Biochemist: This site on a PilZ domain-containing protein sets greasy strands beside acidic loops, so a binder must cover hydrophobic side chains without stranding carboxylates away from water.

The target: MGNQRESRRCRRFPVKGGVIALDSVYGEIIDMSFGGLSFRYTAYDDMTTEPAEFGIIFGGEELFFDNLPLTNVSDIVIDQEGDGAGEVRRRGMEFGNLVPEQVVTLARFIRQFSLEK

The starting antibody Fv: VH: EVQLVESGGGLVQPGGSLRLSCAASGFTVSNSGMSWVRQAPGKGLEWVATITSGRGRTYYLDSVKGRFTISRDSSKNTLYLQMNSLRAEDTAVYYCAPSRYNRRGYWGQGTLVTVSS VL: DIQMTQSPSSLSASVGDRVTITCKASQNINKFLAWYQQKPGKAPKTLIYLAEYRATGVPSRFSGSGSGTDFTLTISSLQPEDFATYFCLQLRSNSFTFGQGTKVEIK

Modelled complex:
């Protein structure tokens, strides 16, 4: 279930092979739209969350974004680590203001890594 | 290309103060976490302080907490380290660099701080 | 605190050799690990971030691997310019910790 506030007007595409890195967290991208994304990550006790950050996004080994503006919209627990070391969480984020080159890159990322055609 | 230039080092007596600057060009200092890292003569690298992207939470090495303050000025694209109550063990070359995901690989060339009577 | 233990502390190798350097973390740091190269008298240079991704301009003979507590930097064919000290850094906690370094000497 995706972040319902990421982009209420944009179609969400399930994604495979996308990775996002923020200041203190890295995770696997679950879905993407033209308005935002959600990703899965493991949280540990000493991690902190900023309301707005810049993200780095890979698709496979290719760097797609190195300064993508993002705003935290949601962050929920979806599972526990089997060894008890942390929580598996889903974070939903909305894009900030994108420059035209970032919009083009976003379309290319969705085209390449979406599970839906 | 990206350039980081540290300045403000020098010779200072124990108990004195210095403010280090890290001026950035080709890179926006507020877009990622930024750190100060030091290296005492003939020793390894030691992390000193971090300021995160966004709202700018700060974190410090225990031995400098309460004496050093990391900050940035987005209008000048500059990172700072205010160092108070300096001790002989603070003698080092001080570098600035992006904290977590320095994918572009850049560091400043460092500025030497010598604390000696 | 998360402690990082590098091994070996130094090594000598010939041009063309495969070189392997390891870091062990005292607790799970996921992929929050970077590798740095420092030549004598120079500033450090980032080689690898997020355990496995090469920084811009880093030759493909450098590779990183691992997650959790065990991490490896590999130089597949050592070159004369690779004479340097190599450091790992954990970036999971808000108190970052360097390994003590590995000095690589070329015969």
């Amino acid at each position: 279930m995706g972040n319902q506030r990421e982009s209420r007007r944009c179609r969400r595409f399930p994604v495979k092979g996308g990775v996002i890195a923020l200041d203190s967290v890295y995770g696997e991208i679950i879905d993407m739209s033209f308005g935002g994304l959600s990703f899965r990550y493991t949280a540990y006790d000493d991690m902190t969350t900023e309301p707005a950050e810049f993200g780095i996004i890979f698709g496979g080994e290719e760097l797609f974004f190195d300064n993508l503006p993002l705003t935290n919209v949601s962050d929920i627990v979806i599972d526990q680590e089997g060894d008890g070391a942390g929580e598996v969480r889903r974070r939903g984020m909305e894009f900030g203001n994108l420059v035209p080159e970032q919009v083009v890159t976003l379309a290319r990322f969705i085209r390449q890594f979406s599970l839906e055609k | 290309e990206v350039q980081l230039v540290e300045s403000g080092g020098g010779l200072v007596q124990p108990g004195g103060s210095l403010r280090l600057s890290c001026a950035a060009s080709g890179f926006t200092v507020s877009n990622s976490g930024m750190s100060w890292v030091r290296q005492a003569p003939g020793k390894g690298l030691e992390w000193v302080a971090t300021i995160t992207s966004g709202r700018g939470r700060t974190y410090y090495l225990d031995s400098v907490k309460g004496r050093f303050t990391i900050s940035r000025d987005s209008s000048k694209n500059t990172l700072y380290l205010q160092m108070n109550s300096l001790r002989a063990e603070d003698t080092a070359v001080y570098y600035c660099a992006p904290s977590r995901y320095n994918r572009r690989g850049y560091w400043g060339q460092g500025t030497l701080v010598t604390v000696s009577s | 605190d998360i402690q990082m233990t590098q091994s070996p502390s130094s090594l000598s190798a010939s041009v063309g050799d495969r070189v392997t350097i390891t870091c062990k973390a005292s607790q799970n740091i996921n992929k929050f690990l970077a590798w740095y190269q420092q030549k004598p008298g120079k500033a450090p240079k980032t080689l690898i971030y997020l355990a496995e991704y090469r920084a811009t301009g880093v030759p493909s003979r450098f590779s990183g691997s691992g997650s959790g507590t065990d991490f490896t930097l590999t130089i597949s064919s050592l070159q004369p310019e690779d004479f340097a000290t190599y450091f790992c850094l954990q970036l999971r906690s808000n108190s970052f910790t360097f390994g003590q370094g590995t000095k690589v000497e070329i015969k």

Structural biologist: All structures and binding effects here are computed estimates, untested by experiment. H: and L: mark the antibody's heavy and light chains, each numbered sequentially; unprefixed residues are the target's.

Biochemist: In the opening round, do H:Ser32 to Pro and H:Arg104 to Pro weaken or strengthen binding?

Structural biologist: They weaken it, the prediction says. H:Ser32 grazes Asp23, and H:Arg104 in CDR-H3 forms a salt bridge with Asp66. The variant has no reliable pose, but either proline could distort its loop.

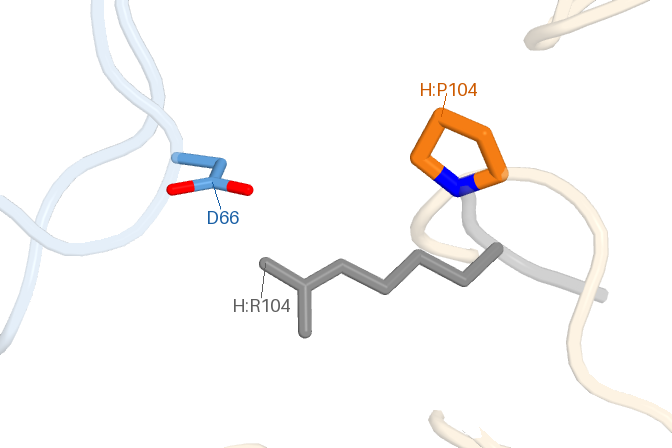
H:Arg104 to Pro beside Asp66, with the old side chain gray, the new one orange and the target blue. Dashes in these pictures mark polar contacts in a single prediction; the text goes by what most predictions agree on, which may be fewer bonds.

Biochemist: Briefly, what is expected from H:Asn31 to Tyr with L:Leu50 to Tyr?

Structural biologist: Essentially no effect, so the baseline stays. H:Tyr31 keeps the Phe54 contact and adds Asn67; L:Tyr50 keeps Tyr26 and adds Val19. L:Arg54 gains a salt bridge to Glu61, but H:Tyr101 loses its hydrogen bond to the Leu22 backbone and L:Lys31 leaves Tyr26. These shifts may cancel.

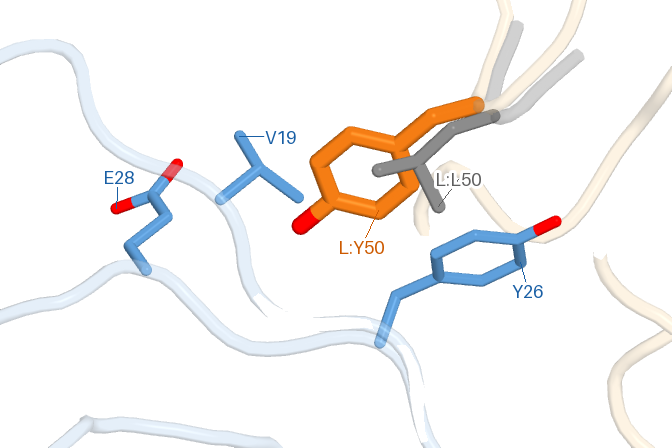
L:Leu50 to Tyr near Val19, Tyr26 and Glu28, with the old binder laid onto the new pose.

Biochemist: Any binding penalty from H:Gly54 to Ala with L:Lys31 to Thr?

Structural biologist: Yes, a predicted penalty. H:Gly54 brushes Ala52, while L:Lys31 lies against Tyr26. No trustworthy pose emerges. A methyl group might strain the CDR-H2 turn, or threonine might be too short to cover the ring.

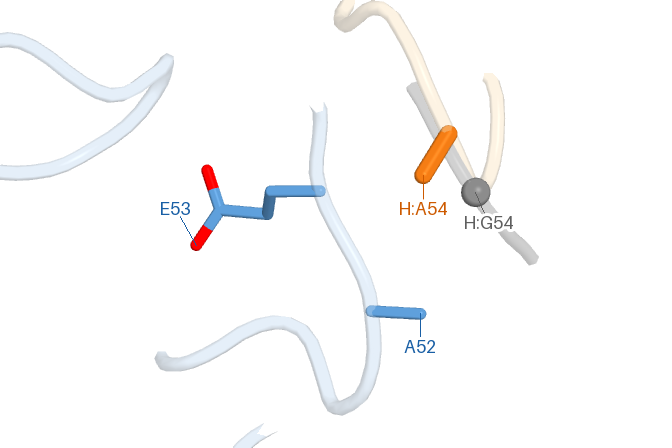
H:Gly54 to Ala near Ala52 and Glu53.

Biochemist: Beneficial, detrimental or neutral: L:Asn30 to Arg, L:Leu50 to Phe, L:Arg92 to Ser and L:Ser93 to Glu?

Structural biologist: Detrimental in the model, with no dependable pose. In the baseline, L:Asn30 skims Tyr26, Thr42 and Tyr44, L:Leu50 meets Tyr26, and L:Ser93 has no lasting contact. L:Arg92 rests on Tyr44 and pairs with Asp46. Removing that cation while adding a nearby carboxylate plausibly suits this acidic loop poorly.

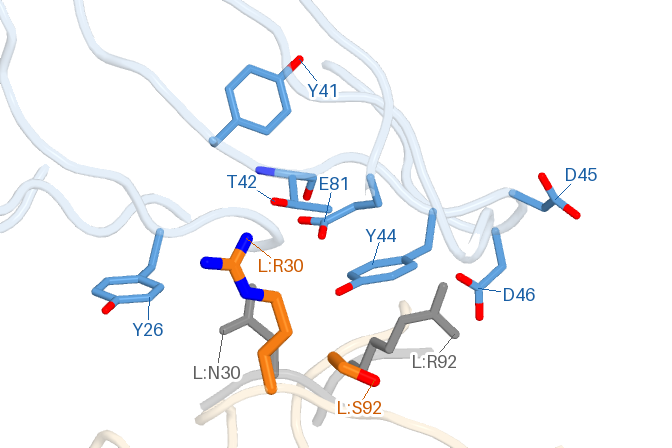
L:Asn30 to Arg and L:Arg92 to Ser, laid onto the earlier pose near Tyr26, Tyr44 and Asp46.

Biochemist: Do H:Ser53 to Glu and H:Gly54 to Ala weaken or strengthen binding?

Structural biologist: They are predicted to weaken it greatly. H:Ser53 hydrogen-bonds to Asp23 through both backbone and hydroxyl. The variant cannot be placed with confidence, but glutamate would replace a donor with a repelling charge. The alanine near Ala52 may also contribute.

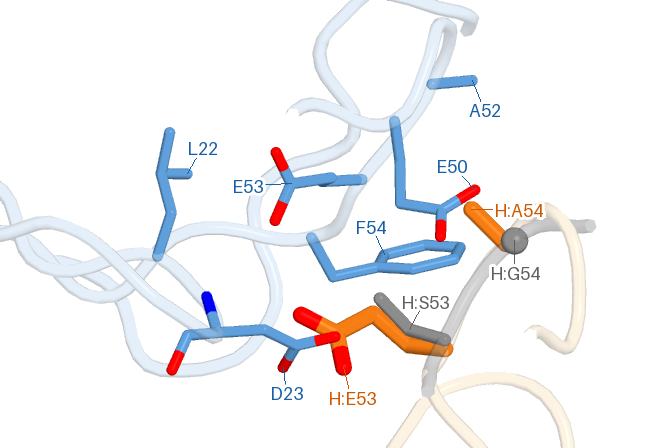
H:Ser53 to Glu and H:Gly54 to Ala, laid onto the earlier pose near Asp23, Glu50 and Ala52.

Biochemist: What is the expected effect of H:Arg100 to Gly with L:Asn28 to Asp?

Structural biologist: Diminished binding is expected, and the pose is unresolved. H:Arg100 lies against Asp23 and hydrogen-bonds to its backbone; L:Asn28 touches and hydrogen-bonds to Tyr44. Glycine removes the first side chain altogether, and aspartate lacks the second's amide donor, so either could matter.

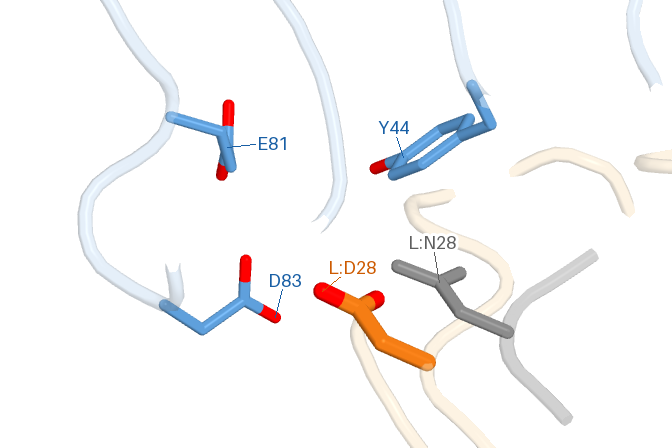
L:Asn28 to Asp near Tyr44, Glu81 and Asp83.

Biochemist: Is there a penalty for H:Asn31 to His with H:Ser53 to Gly?

Structural biologist: The model predicts one, without settling on a pose. Histidine replaces the asparagine against Phe54, and glycine removes the hydroxyl that bonds to Asp23. I suspect the hydroxyl, though the two are not separated.

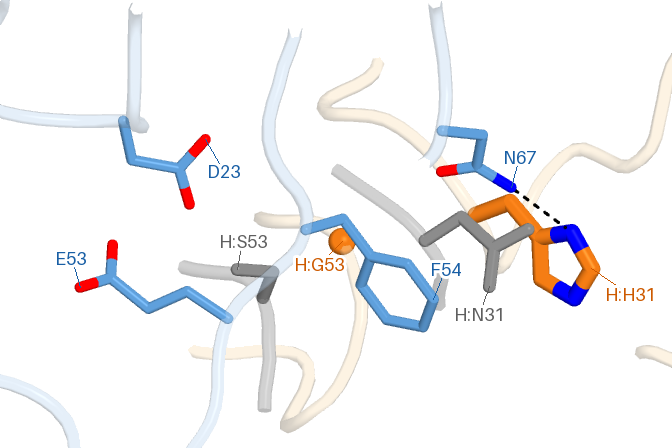
H:Asn31 to His and H:Ser53 to Gly near Asp23, Phe54 and Asn67.

Biochemist: Which label fits H:Ser53 to Ile with L:Asn30 to Ser?

Structural biologist: Detrimental, as predicted, and the placement is uncertain. L:Asn30 makes only glancing contacts, whereas isoleucine would put a branched hydrocarbon where Asp23 has a hydrogen-bond partner. Glutamate, glycine and isoleucine all lack serine's hydroxyl, a possible common cause, although each comes with another mutation.

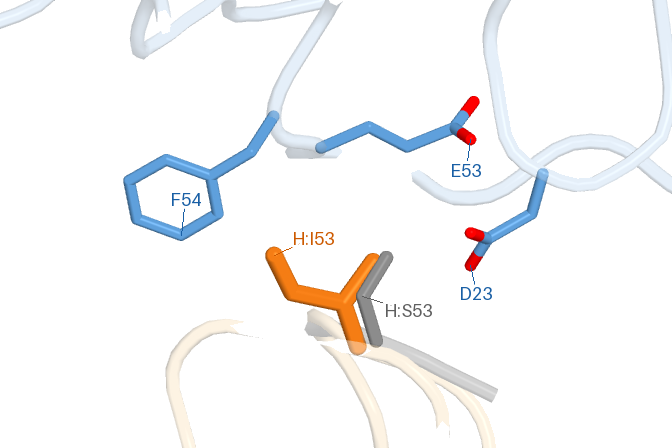
H:Ser53 to Ile, laid onto the earlier pose near Asp23, Glu53 and Phe54.

Biochemist: Is binding weaker or stronger with H:Tyr59 to Asn and L:Leu50 to Val?

Structural biologist: Weaker, by the model's estimate. Position H:59 loses its faint touch on Thr48, while L:Val50 still meets Tyr26. Elsewhere H:Thr52 settles against Asp23, L:Tyr53 reaches Glu61, and L:Arg54 forms a salt bridge with it. These contacts do not explain the decline.

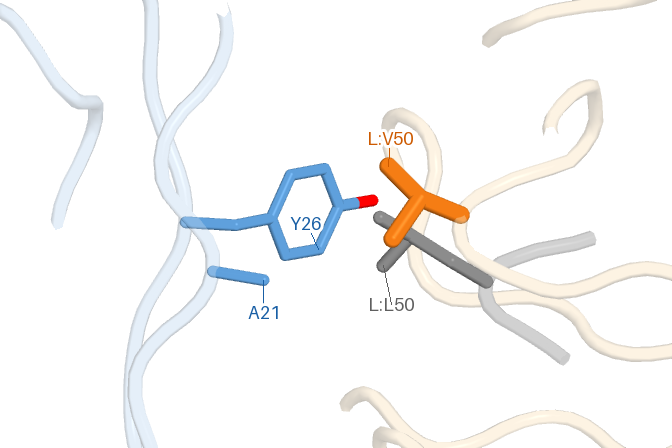
L:Leu50 to Val near Ala21 and Tyr26.

Biochemist: What should I expect from L:Arg92 to Val with L:Asn94 to His?

Structural biologist: Greatly diminished binding is expected, with no credible pose. In CDR-L3, L:Asn94 only brushes Asp46 and Thr48, but L:Arg92 covers Tyr44 and offsets the charge of Asp46. Neither valine nor the earlier serine can supply that reach or charge, which may explain both results.

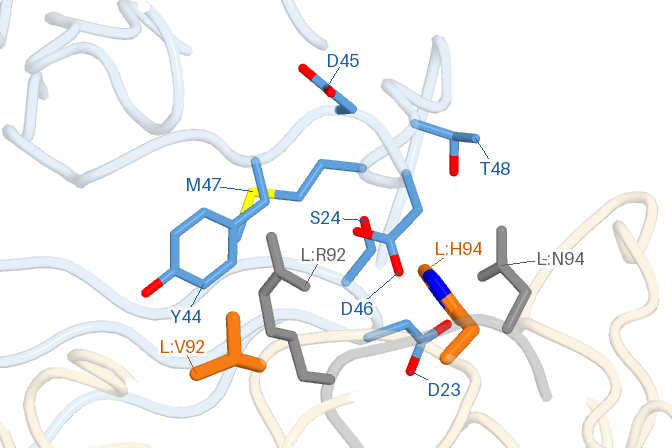
L:Arg92 to Val and L:Asn94 to His near Tyr44, Asp46 and Thr48.

Biochemist: Any penalty from H:Arg104 to Thr with L:Phe32 to Arg?

Structural biologist: None; the prediction is a bonus, and both enter the baseline. H:Thr104 gives up the Asp66 salt bridge, so that bridge appears dispensable here. L:Arg32 loses phenylalanine's contact with Val25, keeps Tyr26 and Met47, and hydrogen-bonds to the Thr42 backbone. Arginine may suit this spot by combining a hydrocarbon stem with a polar tip. The L:Lys31 backbone also bonds to Tyr26, and H:Ser53 replaces H:Arg100 in pressing against Asp23.

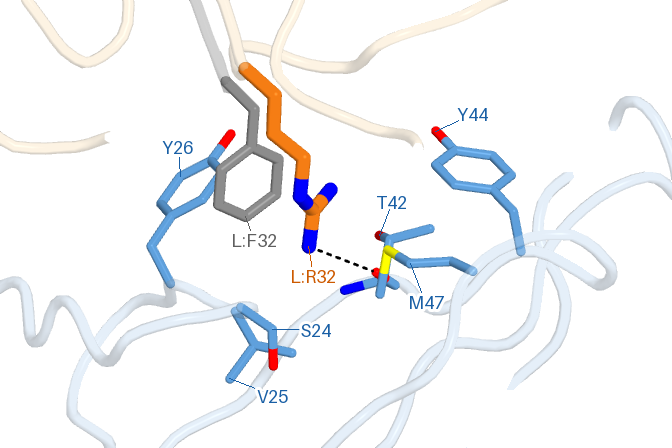
L:Phe32 to Arg among Val25, Tyr26, Thr42 and Met47.

Biochemist: How would you label H:Arg103 to His with L:Tyr53 to Ser?

Structural biologist: Strongly detrimental in the prediction, with no reliable pose. L:Tyr53 only skims Val19 and Gly60 in this baseline. H:Arg103 lies against Leu63 and supplies the remaining salt bridge to Asp66, which a shorter, mostly neutral histidine probably cannot replace.

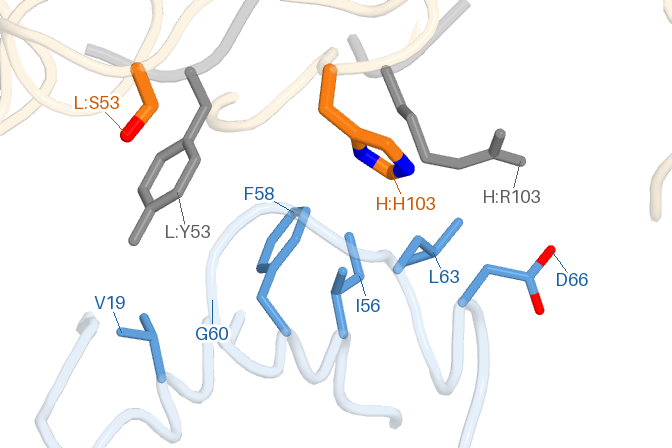
H:Arg103 to His and L:Tyr53 to Ser near Val19, Phe58, Leu63 and Asp66.

Biochemist: Do H:Thr52 to Ser, H:Arg55 to Gly, H:Arg57 to Ser and L:Asn30 to Asp together weaken or strengthen binding?

Structural biologist: They strengthen predicted binding, and all are carried forward. L:Asp30 stays against Tyr26, trades its hydrogen bond there for one to Tyr44, and touches that ring too. CDR-H2 actually touches less: H:52 still grazes Asp23 but not Glu50, H:55 remains out of contact, and H:57 leaves Glu50 to brush Thr48. A carboxylate is a good acceptor for tyrosine's hydroxyl, but no mutation can be credited alone.

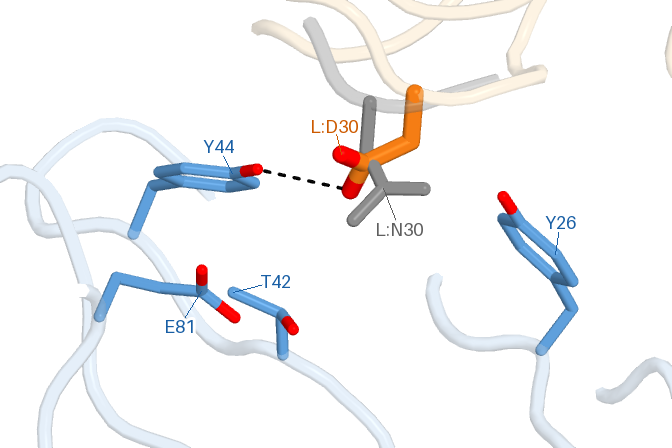
L:Asn30 to Asp near Tyr26, Thr42 and Tyr44.

Biochemist: And the expected effect of H:Asn31 to Ser, H:Tyr101 to Phe, L:Asp30 to Gly and L:Tyr53 to Phe?

Structural biologist: Binding is expected to fall sharply. H:Ser31 loses Phe54 and a hydrogen bond to Asn67. H:Phe101 keeps Ala21 and Leu22 but loses Asp23, Ile56 and the bond to the Leu22 backbone. L:Gly30 scarcely reaches Tyr26 or Tyr44, while L:Phe53 retains Phe58 and adds Val19. The H:Arg100 salt bridge to Asp23 and the L:Asn28 bond to Tyr44 also vanish. The extra hydrophobic contact seemingly cannot repay such widespread losses.

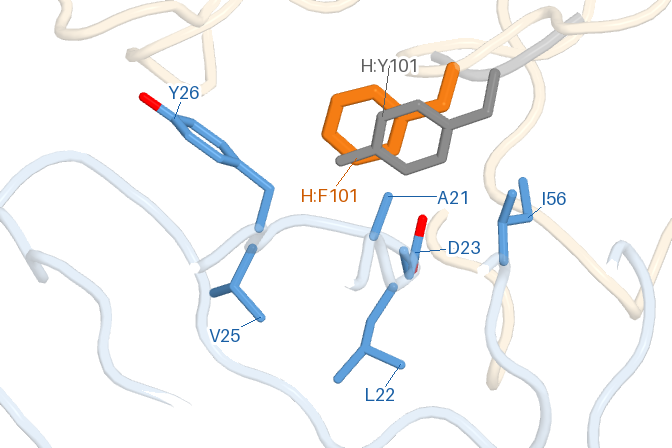
H:Tyr101 to Phe near Ala21, Leu22, Asp23 and Ile56.

Biochemist: Do H:Asn31 to Ser and H:Arg103 to Pro carry a penalty?

Structural biologist: Yes, a computed penalty. H:Ser31 keeps Phe54 but not the Asn67 bond. H:Pro103 touches Ile56, abandoning Leu63 and the Asp66 salt bridge. H:Tyr101 loses Ile56 and its Leu22 bond, and L:Asn94 leaves Met47. As with histidine, the missing arginine is a likely contributor.

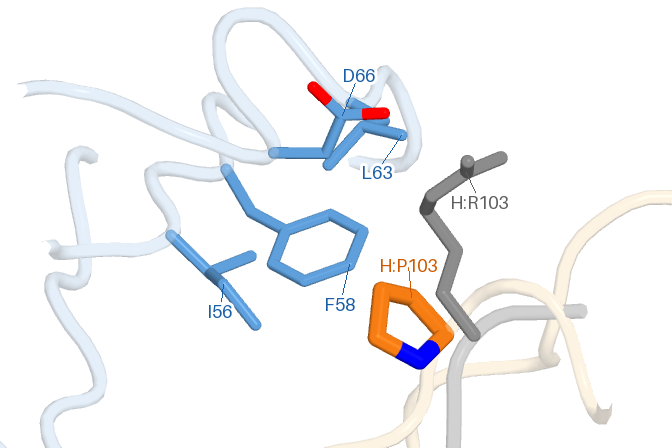
H:Arg103 to Pro near Ile56, Leu63 and Asp66.

Biochemist: Choose a label for H:Val29 to Phe with H:Asn31 to Ser.

Structural biologist: Detrimental, the model says. Neither residue at H:29 holds a target contact, and H:Ser31 again keeps Phe54 without Asn67. Notably, H:Ser53 loses its hold on Asp23, hydrogen bonds included. The bulkier phenylalanine may shift the neighboring loops.

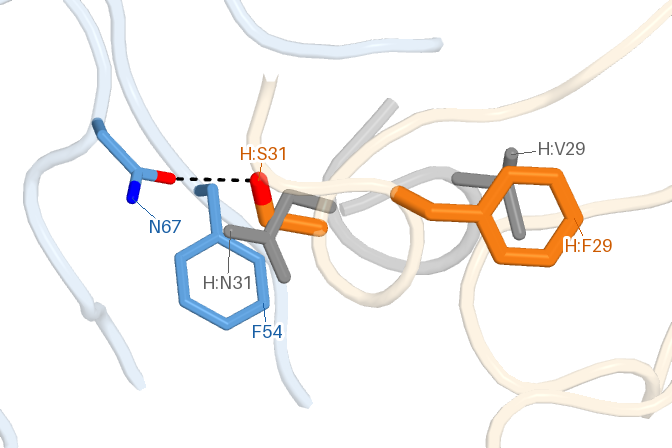
H:Asn31 to Ser and H:Val29 to Phe, with Phe54 and Asn67.

Biochemist: Do H:Asn31 to Arg and H:Ser52 to His weaken or strengthen binding?

Structural biologist: They strengthen it greatly in the prediction, and both are kept. H:Arg31 retains Phe54 without the Asn67 bond, so that bond seems optional. Where serine merely grazed Asp23, H:His52 fits against Asp23 and Glu50 and hydrogen-bonds to Ser24, plausibly filling a polar gap. The H:Gly55 backbone now bonds to Glu50, L:Ser93 meets Asp46, and L:Asn94 meets Thr48. H:Ser53 sits less snugly on Asp23, and hydrogen bonds from H:Tyr59 to Thr48 and H:Arg100 to the Asp23 backbone disappear. The credit belongs to the pair.

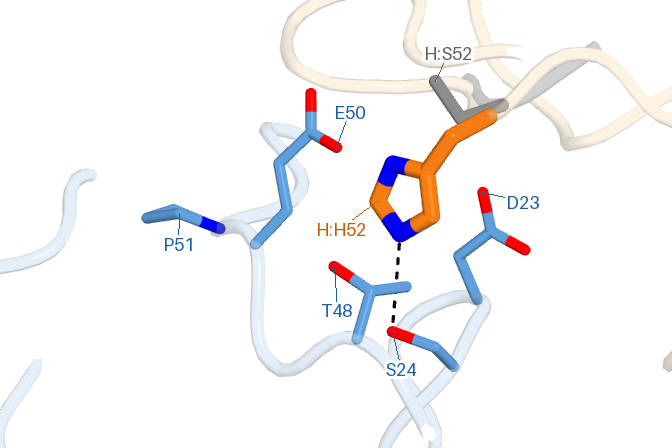
H:Ser52 to His among Asp23, Ser24 and Glu50.

Biochemist: Which design is best overall?

Structural biologist: That last one, with a confidently modeled interface and far better predicted binding than the start. It carries H:Arg31, H:His52, H:Gly55, H:Ser57, H:Thr104, L:Asp30 and L:Arg32.

Its sequence: VH: EVQLVESGGGLVQPGGSLRLSCAASGFTVSRSGMSWVRQAPGKGLEWVATIHSGGGSTYYLDSVKGRFTISRDSSKNTLYLQMNSLRAEDTAVYYCAPSRYNRTGYWGQGTLVTVSS VL: DIQMTQSPSSLSASVGDRVTITCKASQNIDKRLAWYQQKPGKAPKTLIYLAEYRATGVPSRFSGSGSGTDFTLTISSLQPEDFATYFCLQLRSNSFTFGQGTKVEIK

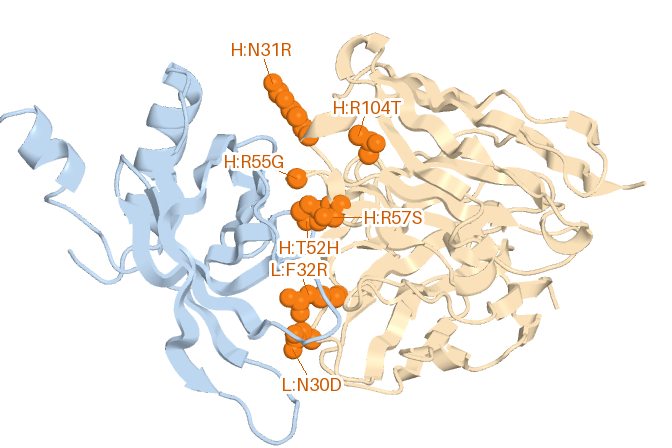
The final complex, with the target pale blue, the binder pale orange and side chains that differ from the start as orange spheres.

Biochemist: So what does this target want from a binder?

Structural biologist: The predictions favor well-placed partners for its carboxylates. Asp23 takes a small hydroxyl at H:53, histidine at H:52 and arginine at H:100. Glu50 takes hydrogen bonds from H:Ser57 and the backbones of H:Gly55 and H:Gly56. Asp46 and Asp66 take arginines at L:92 and H:103, which also cover Tyr44 and Leu63.

Around Tyr26 and Tyr44, the models favor side chains that both touch and hydrogen-bond, such as L:Asp30 and L:Arg32, supported by L:Asn28 and L:Leu50. The greasy strands take tyrosines, with H:Tyr101 over Ala21 and Ile56, and L:Tyr49 and L:Tyr53 against Phe58, while H:Arg31 covers Phe54.

The predictions argue against replacing H:Ser53, stripping the arginines at H:100, H:103 or L:92, or putting proline into the heavy-chain loops tested. Because mutations always come in groups, each single-position preference remains an inference.